User: The target is Immunity protein 50 from Bacillota: MINLNAPILPWVGIGGLSLHSHISNYYPLLVNEDVQAKLLGKFLIRYEINESVDLWFNLMNGKLFKITALNKYRGMLFGKIRIGMHINEVLSIEPSFEYDDFEEVYCSSKGIYIETNPVNETVMWISVFVRESENQDFEDGNW

The starting minibinder is: MLADLSDDEAAIVYKEFWRSVGRSEKRQIKSFIDEGISKYQVAQLAKQYGYDFDEVRRQLQELLR

Predicted complex (target, then binder):
Amino acid sequence: MINLNAPILPWVGIGGLSLHSHISNYYPLLVNEDVQAKLLGKFLIRYEINESVDLWFNLMNGKLFKITALNKYRGMLFGKIRIGMHINEVLSIEPSFEYDDFEEVYCSSKGIYIETNPVNETVMWISVFVRESENQDFEDGNW
Amino acid sequence: MLADLSDDEAAIVYKEFWRSVGRSEKRQIKSFIDEGISKYQVAQLAKQYGYDFDEVRRQLQELLR
């Protein structure tokens, strides 16, 4: 069960779920009819769980490499930043965020991506990820 | 285009598609937009074809012919 109130922990996890954990630990959760799966290329798969979180696995090693907090998530990043907050308030709290024009995300060296709703500039998605996702051979699964 | 999206829905669908493709694919989409394809049209095709980049790219090419 996903804890929608759990803190968002860069490099560690979201919803009480741990980065680096193996996909086999999640089979009862993932084979639910309310879970939508999308294969991204040949070796990456994303599971969306009822507008609460996305779980992103690298199929070459079976590990959870990214978790995204979605619309229903209520837990906070750094105790202060939440889904639905205006981006200007986020930037005031955590100035390490910089906008990447090409990827269209706010990135922080503290291990977070934030994506905003383009209609009103409120936080729509917050992601944490493994450090290894930046490796050139990440998709080979040798991590 | 078969998907009937509000402007707000299309903006969100576009962002969902954008985060679902790689850097090379993003360059190709930006090239289509530079040639006159709207982000709304990209969103419609992404929704219709299940965010499948290869199918969306093929359809975008047809729109420019």
């Amino acid at each position: 069960m996903i804890n929608l109130n759990a803190p968002i922990l860069p490099w560690v996890g979201i919803g009480g779920l741990s980065l680096h954990s193996h996909i086999s630990n999640y089979y009862p959760l993932l084979v639910n009819e309310d879970v939508q799966a999308k294969l991204l290329g040949k070796f990456l798969i994303r599971y969306e769980i009822n507008e609460s979180v996305d779980l992103w696995f690298n199929l070459m090693n079976g590990k959870l490499f990214k978790i995204t907090a979605l619309n229903k998530y209520r837990g906070m990043l750094f105790g202060k930043i939440r889904i639905g907050m205006h981006i200007n308030e986020v930037l005031s709290i955590e100035p390490s965020f910089e906008y990447d024009d090409f990827e269209e995300v706010y990135c922080s060296s503290k291990g977070i991506y934030i994506e905003t709703n383009p209609v009103n500039e409120t936080v729509m998605w917050i992601s944490v990820f493994v450090r290894e996702s930046e490796n050139q051979d990440f998709e080979d699964g040798n991590w | 285009m078969l998907a009937d999206l509000s402007d707000d829905e299309a903006a969100i669908v576009y962002k969902e598609f954008w985060r679902s493709v790689g850097r090379s694919e993003k360059r190709q989409i930006k090239s289509f937009i530079d040639e006159g394809i709207s982000k709304y049209q990209v969103a419609q095709l992404a929704k219709q074809y299940g965010y499948d980049f290869d199918e969306v790219r093929r359809q975008l090419q047809e729109l420019l012919r």

Where do they meet?

Model: Binder helix 1 lies across target strand residues R46, D54 and W125 and reaches loop residue P118. Helix 2 brings basic side chains to target F102, E103 and E104. All structures and binding outcomes here are computed, not measured.

User: Binder R19 pairs with target D54 and rests on W125, near the like-charged R46. What happens to binding in the R19S mutant?

Model: It likely drops sharply. No reliable pose emerges, so losing the salt bridge is only a possible cause.

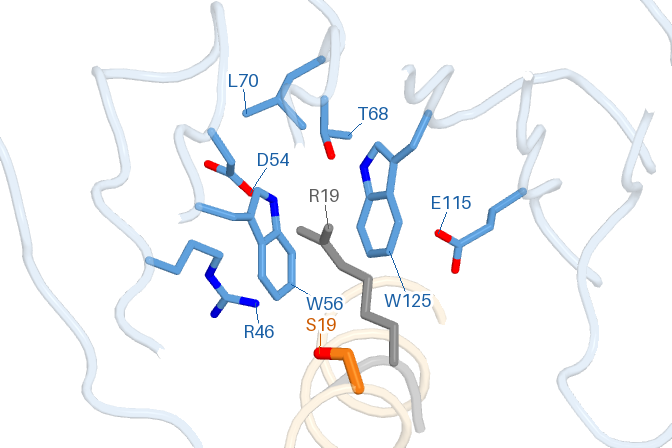
R19S near target R46, D54 and W125, with the old side chain gray, the new orange and target residues blue. Throughout, dashed lines are the polar contacts of just the one model drawn; the text goes by what most predictions agree on, which may be fewer bonds.

User: Binder I12 grazes target N117 and M124, while K30 contacts target F102 and pairs with E104. Does I12K/K30Q gain affinity?

Model: No, predicted affinity falls. Glutamine cannot keep the salt bridge, but the pose is uncertain and either substitution could be responsible.

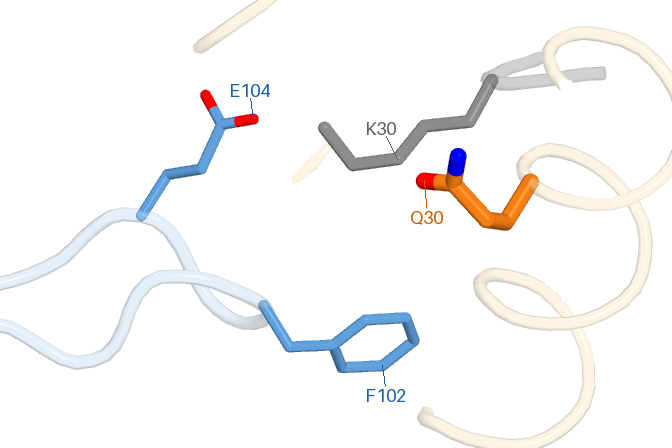
K30Q with target F102 and E104.

User: Binder E16 pairs with target R46, and R23 with target E103 while touching F102. Is E16R/R23S a downgrade?

Model: Yes, a predicted downgrade. R16 finds target E48 and W125, but S23 only skims F102. One new salt bridge may not repay the two lost.

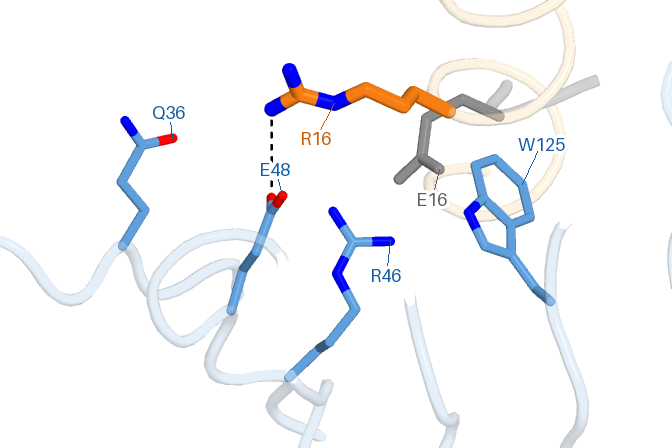
E16R with target R46, E48 and W125.

User: Binder A11 sits against target P118. What does A11K do to binding?

Model: It likely goes up, and this becomes the parent sequence. Lysine also meets P118, perhaps covering more of its ring.

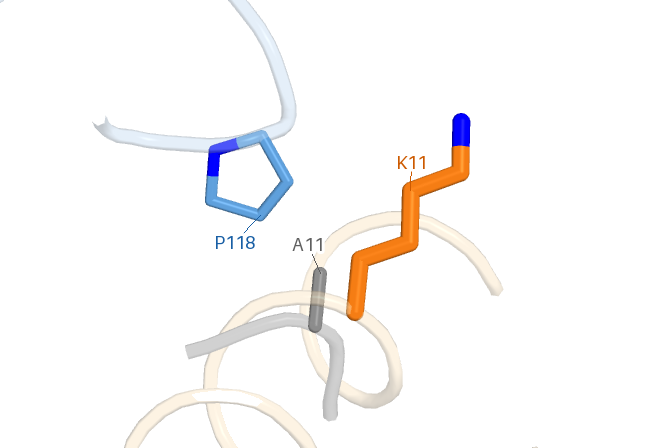
A11K with target P118.

User: Binder D8 touches target V119, and K26 lies on target F102 and pairs with E103. Does D8E/K26L raise affinity?

Model: No, computed affinity falls steeply, with no dependable pose. Removing the charge beside target E103 may hurt, though D8E could contribute.

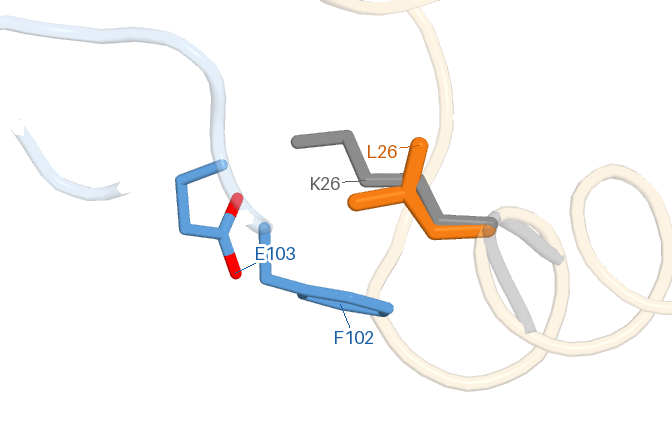
K26L laid onto the earlier design's pose, with target F102 and E103.

User: Binder W18 hydrogen-bonds to the target's F102 backbone and touches E104; V56 has no stable target contact. Is W18Y/V56T a step down?

Model: No, a predicted upgrade, and both carry forward. Y18 keeps those contacts and adds target E103. Binder Y14 and K30 gain hydrogen bonds to target E104 and the D101 backbone, respectively. The smaller ring may fit this loop better, but its effect is not isolated.

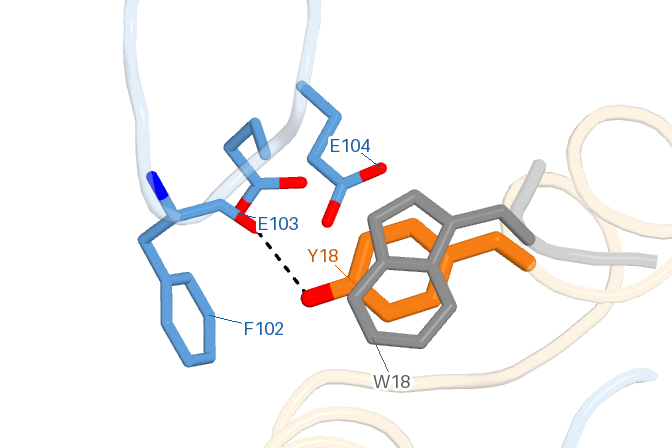
W18Y with target F102, E103 and E104.

User: The binder's terminal R65 makes no lasting target contact. How does binding respond to R65N?

Model: It likely stays put, so R65 remains. Asparagine does not engage the target either.

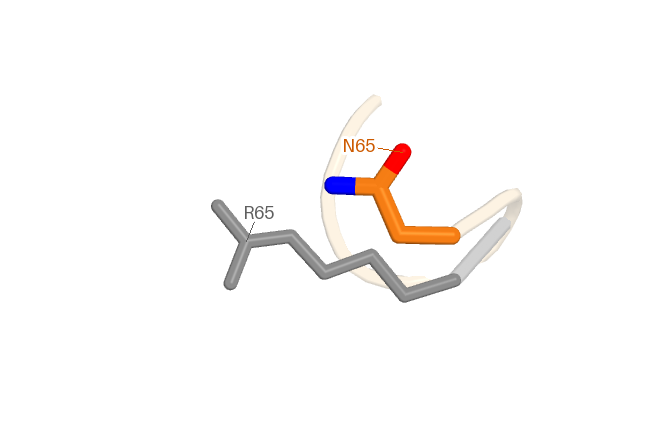
R65N, with no target residue close enough to draw.

User: Binder I12 now rests against target P118 and V119. Is I12L a gain-of-affinity substitution?

Model: No, modelled affinity is about unchanged. Leucine retains P118, apparently offering similar hydrophobic coverage.

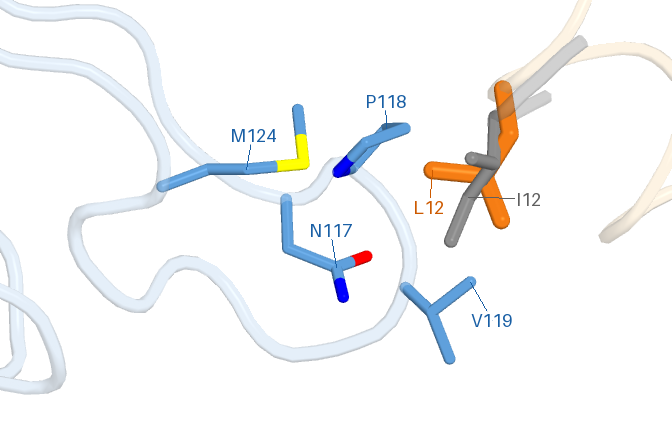
I12L with target P118 and V119.

User: Is I12L/R19S a downgrade, altering both that contact and binder R19's contacts with target D54 and W125?

Model: No, a predicted lateral move, and neither is kept. S19 hydrogen-bonds to target E115, which also pairs with binder K15. These links may offset the lost D54 salt bridge.

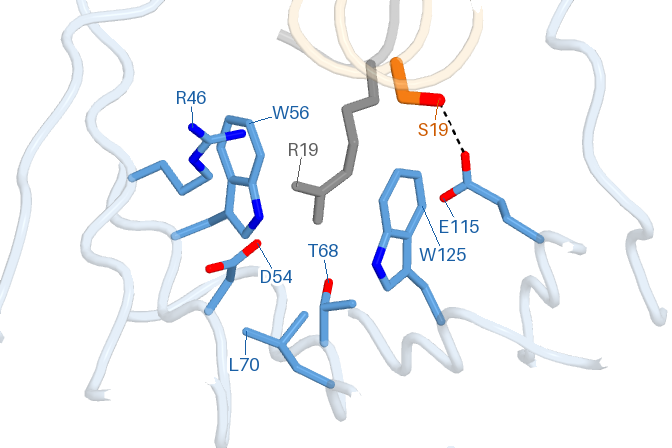
R19S with target D54, E115 and W125.

User: Binder Y18 contacts target F102 through E104, and R19 pairs with target D54. What happens with Y18W/R19K?

Model: Binding likely falls sharply. W18 bonds to the backbone of target E103 instead of F102, and K19 keeps the salt bridge. A poorer loop fit is plausible, but the contacts hardly explain so large a loss.

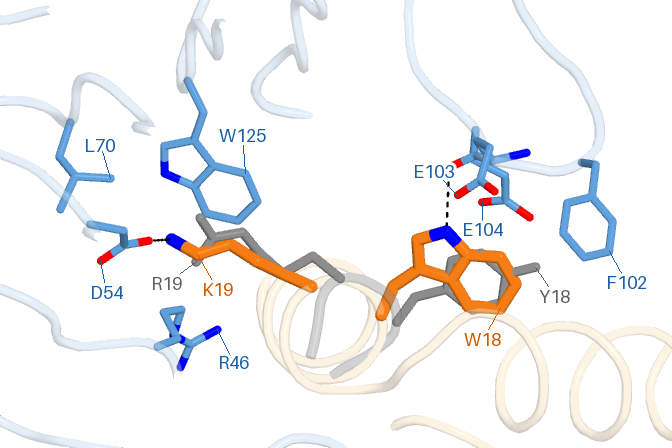
Y18W/R19K with target D54, F102, E103 and E104.

User: Binder E16 now only brushes target R46 and W125, while R19 holds target D54. Does E16K/R19E improve affinity?

Model: No, it greatly reduces predicted affinity. K16 lands near target K38, and E19 near target E115, suggesting repulsion at both positions.

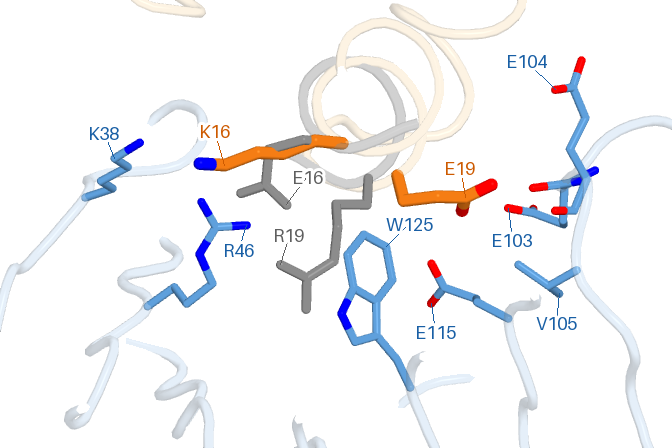
E16K/R19E with target K38, R46 and E115.

User: Is R19S alone, replacing the partner of target D54, a downgrade from the current parent sequence?

Model: No, it is computed as roughly level, and R19 stays. Binder S19 and K15 again engage target E115. Given the large loss in the starting design, tolerance of serine seems to depend on the substitutions since adopted.

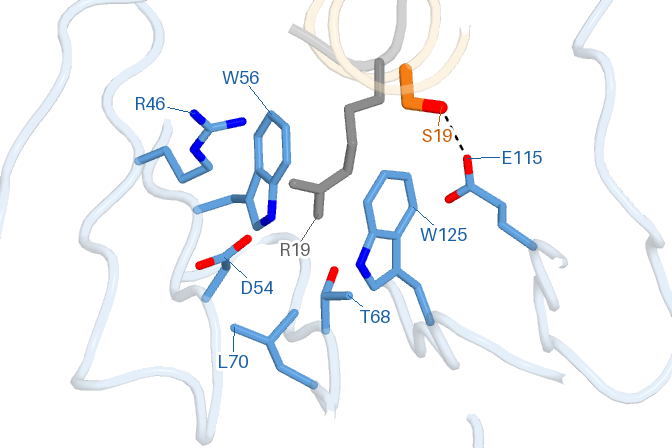
R19S with target R46, D54 and E115.

User: Binder K11 touches target P118, and E16 just reaches target R46 and W125. Where does binding go with K11L/E16D?

Model: Likely up, making this the parent sequence. L11 keeps P118, while D16 forms a salt bridge with target R46 and nestles against W125. The shorter acid may place its charge better, though this mutant cannot separate the two substitutions.

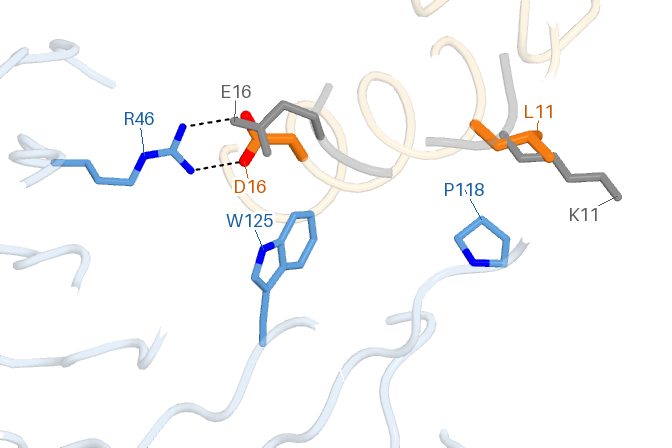
K11L/E16D with target R46, P118 and W125.

User: Binder I12 now leans on target M124. Does I12L gain affinity here?

Model: No, expected affinity is about the same, so I12 stays. Leucine reaches target P118 as well, without evident benefit.

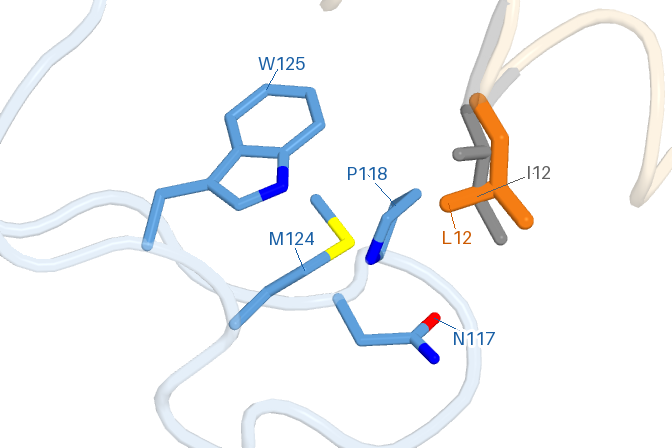
I12L with target P118 and M124.

User: Binder S20 touches target L40, and K30 engages target D101, F102 and E104. Is S20N/K30L a downgrade?

Model: Yes, a large predicted one. N20 adds a hydrogen bond to target R46, but L30 keeps only F102. Losing lysine's salt bridge and backbone hydrogen bond is a plausible cause, although S20N may share the blame.

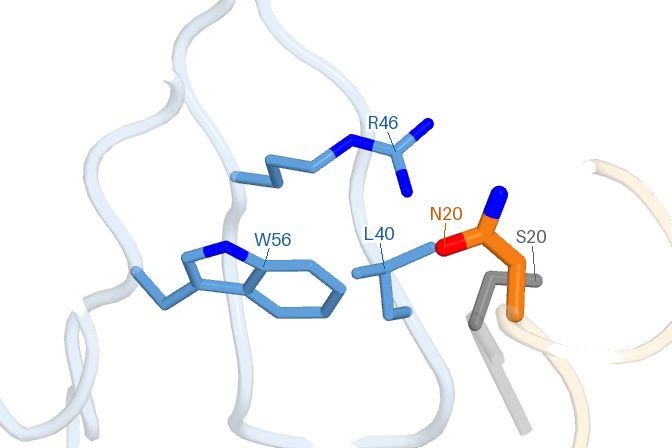
S20N with target L40, R46 and W56.

User: Binder L11 rests on target P118. What happens to binding with L11K?

Model: It likely holds steady, and L11 stays. Lysine covers P118 too, and the tie suggests that E16D drove the earlier gain.

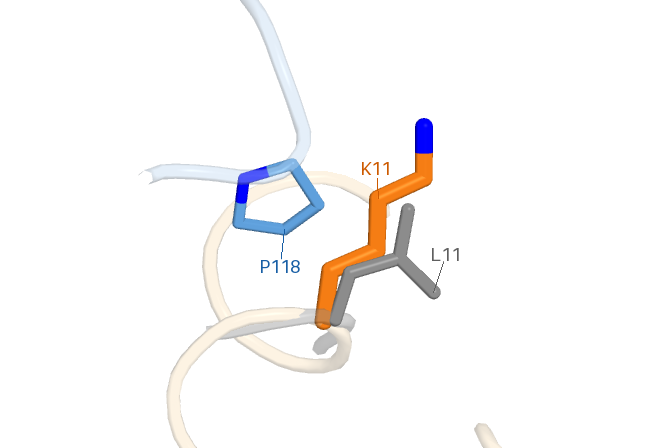
L11K with target P118.

User: Binder R19 pairs with target D54 amid W56, E115 and W125; R23 contacts target F102 and E103. Does R19E/R23K increase affinity?

Model: No, predicted affinity drops greatly. E19 pairs with target K66 but sits near E115, and K23 lacks the salt bridge to target E103. Both may weaken the charge match.

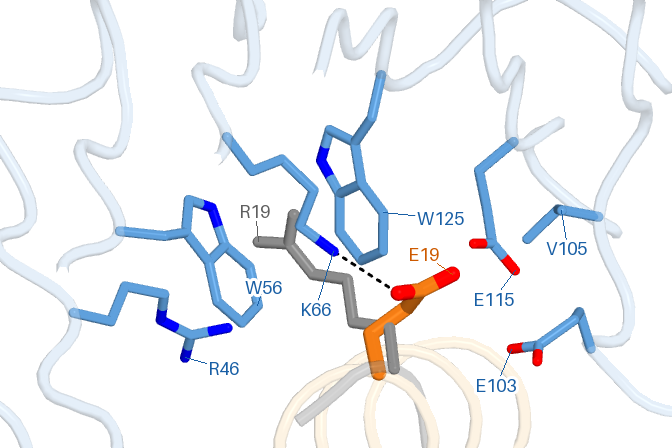
R19E with target W56, K66 and E115.

User: Binder Y51 lies against target K38. Is R19S/Y51G, which also replaces the partner of target D54, a step down?

Model: Yes, a modelled downgrade. S19 bonds to target E115, while G51 loses contact. Lost packing or a looser binder loop may matter, but serine is not tested alone in this parent sequence.

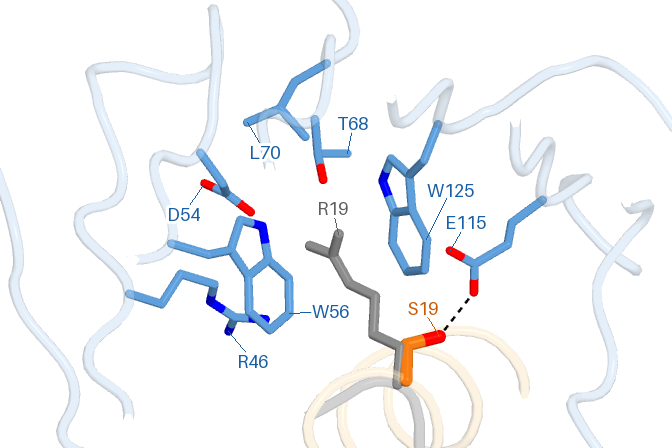
R19S with target D54, W56 and E115.

User: Which design is best overall?

Model: A11L/E16D/W18Y/V56T, predicted to bind far better than the start, with a confidently modelled interface: MLADLSDDEALIVYKDFYRSVGRSEKRQIKSFIDEGISKYQVAQLAKQYGYDFDETRRQLQELLR

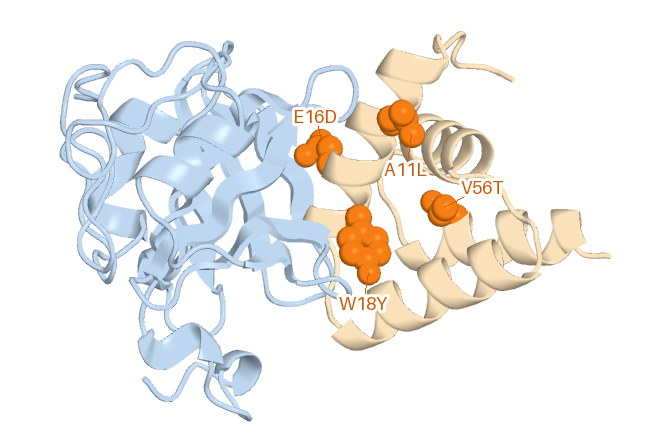
The final complex, with the target pale blue, the binder pale orange and side chains differing from the start as orange spheres.

User: What does this target want from a binder?

Model: The predictions favor long basic side chains at binder positions 23, 26 and 30, which lie against target F102 and pair with E103 or E104. On helix 1, they favor leucine or lysine at 11 against target P118, aspartate at 16 facing target R46, and probably tyrosine at 18 beside the target's F102 loop. Binder K15 rests on target M124 and W125, but is never varied. Arginine at 19 suits target D54, with serine tolerated only in some backgrounds, and position 12 accepts isoleucine or leucine.

They disfavor reversing the charges at binder positions 16 and 19 or removing those three charges on helix 2, though this evidence comes from paired substitutions.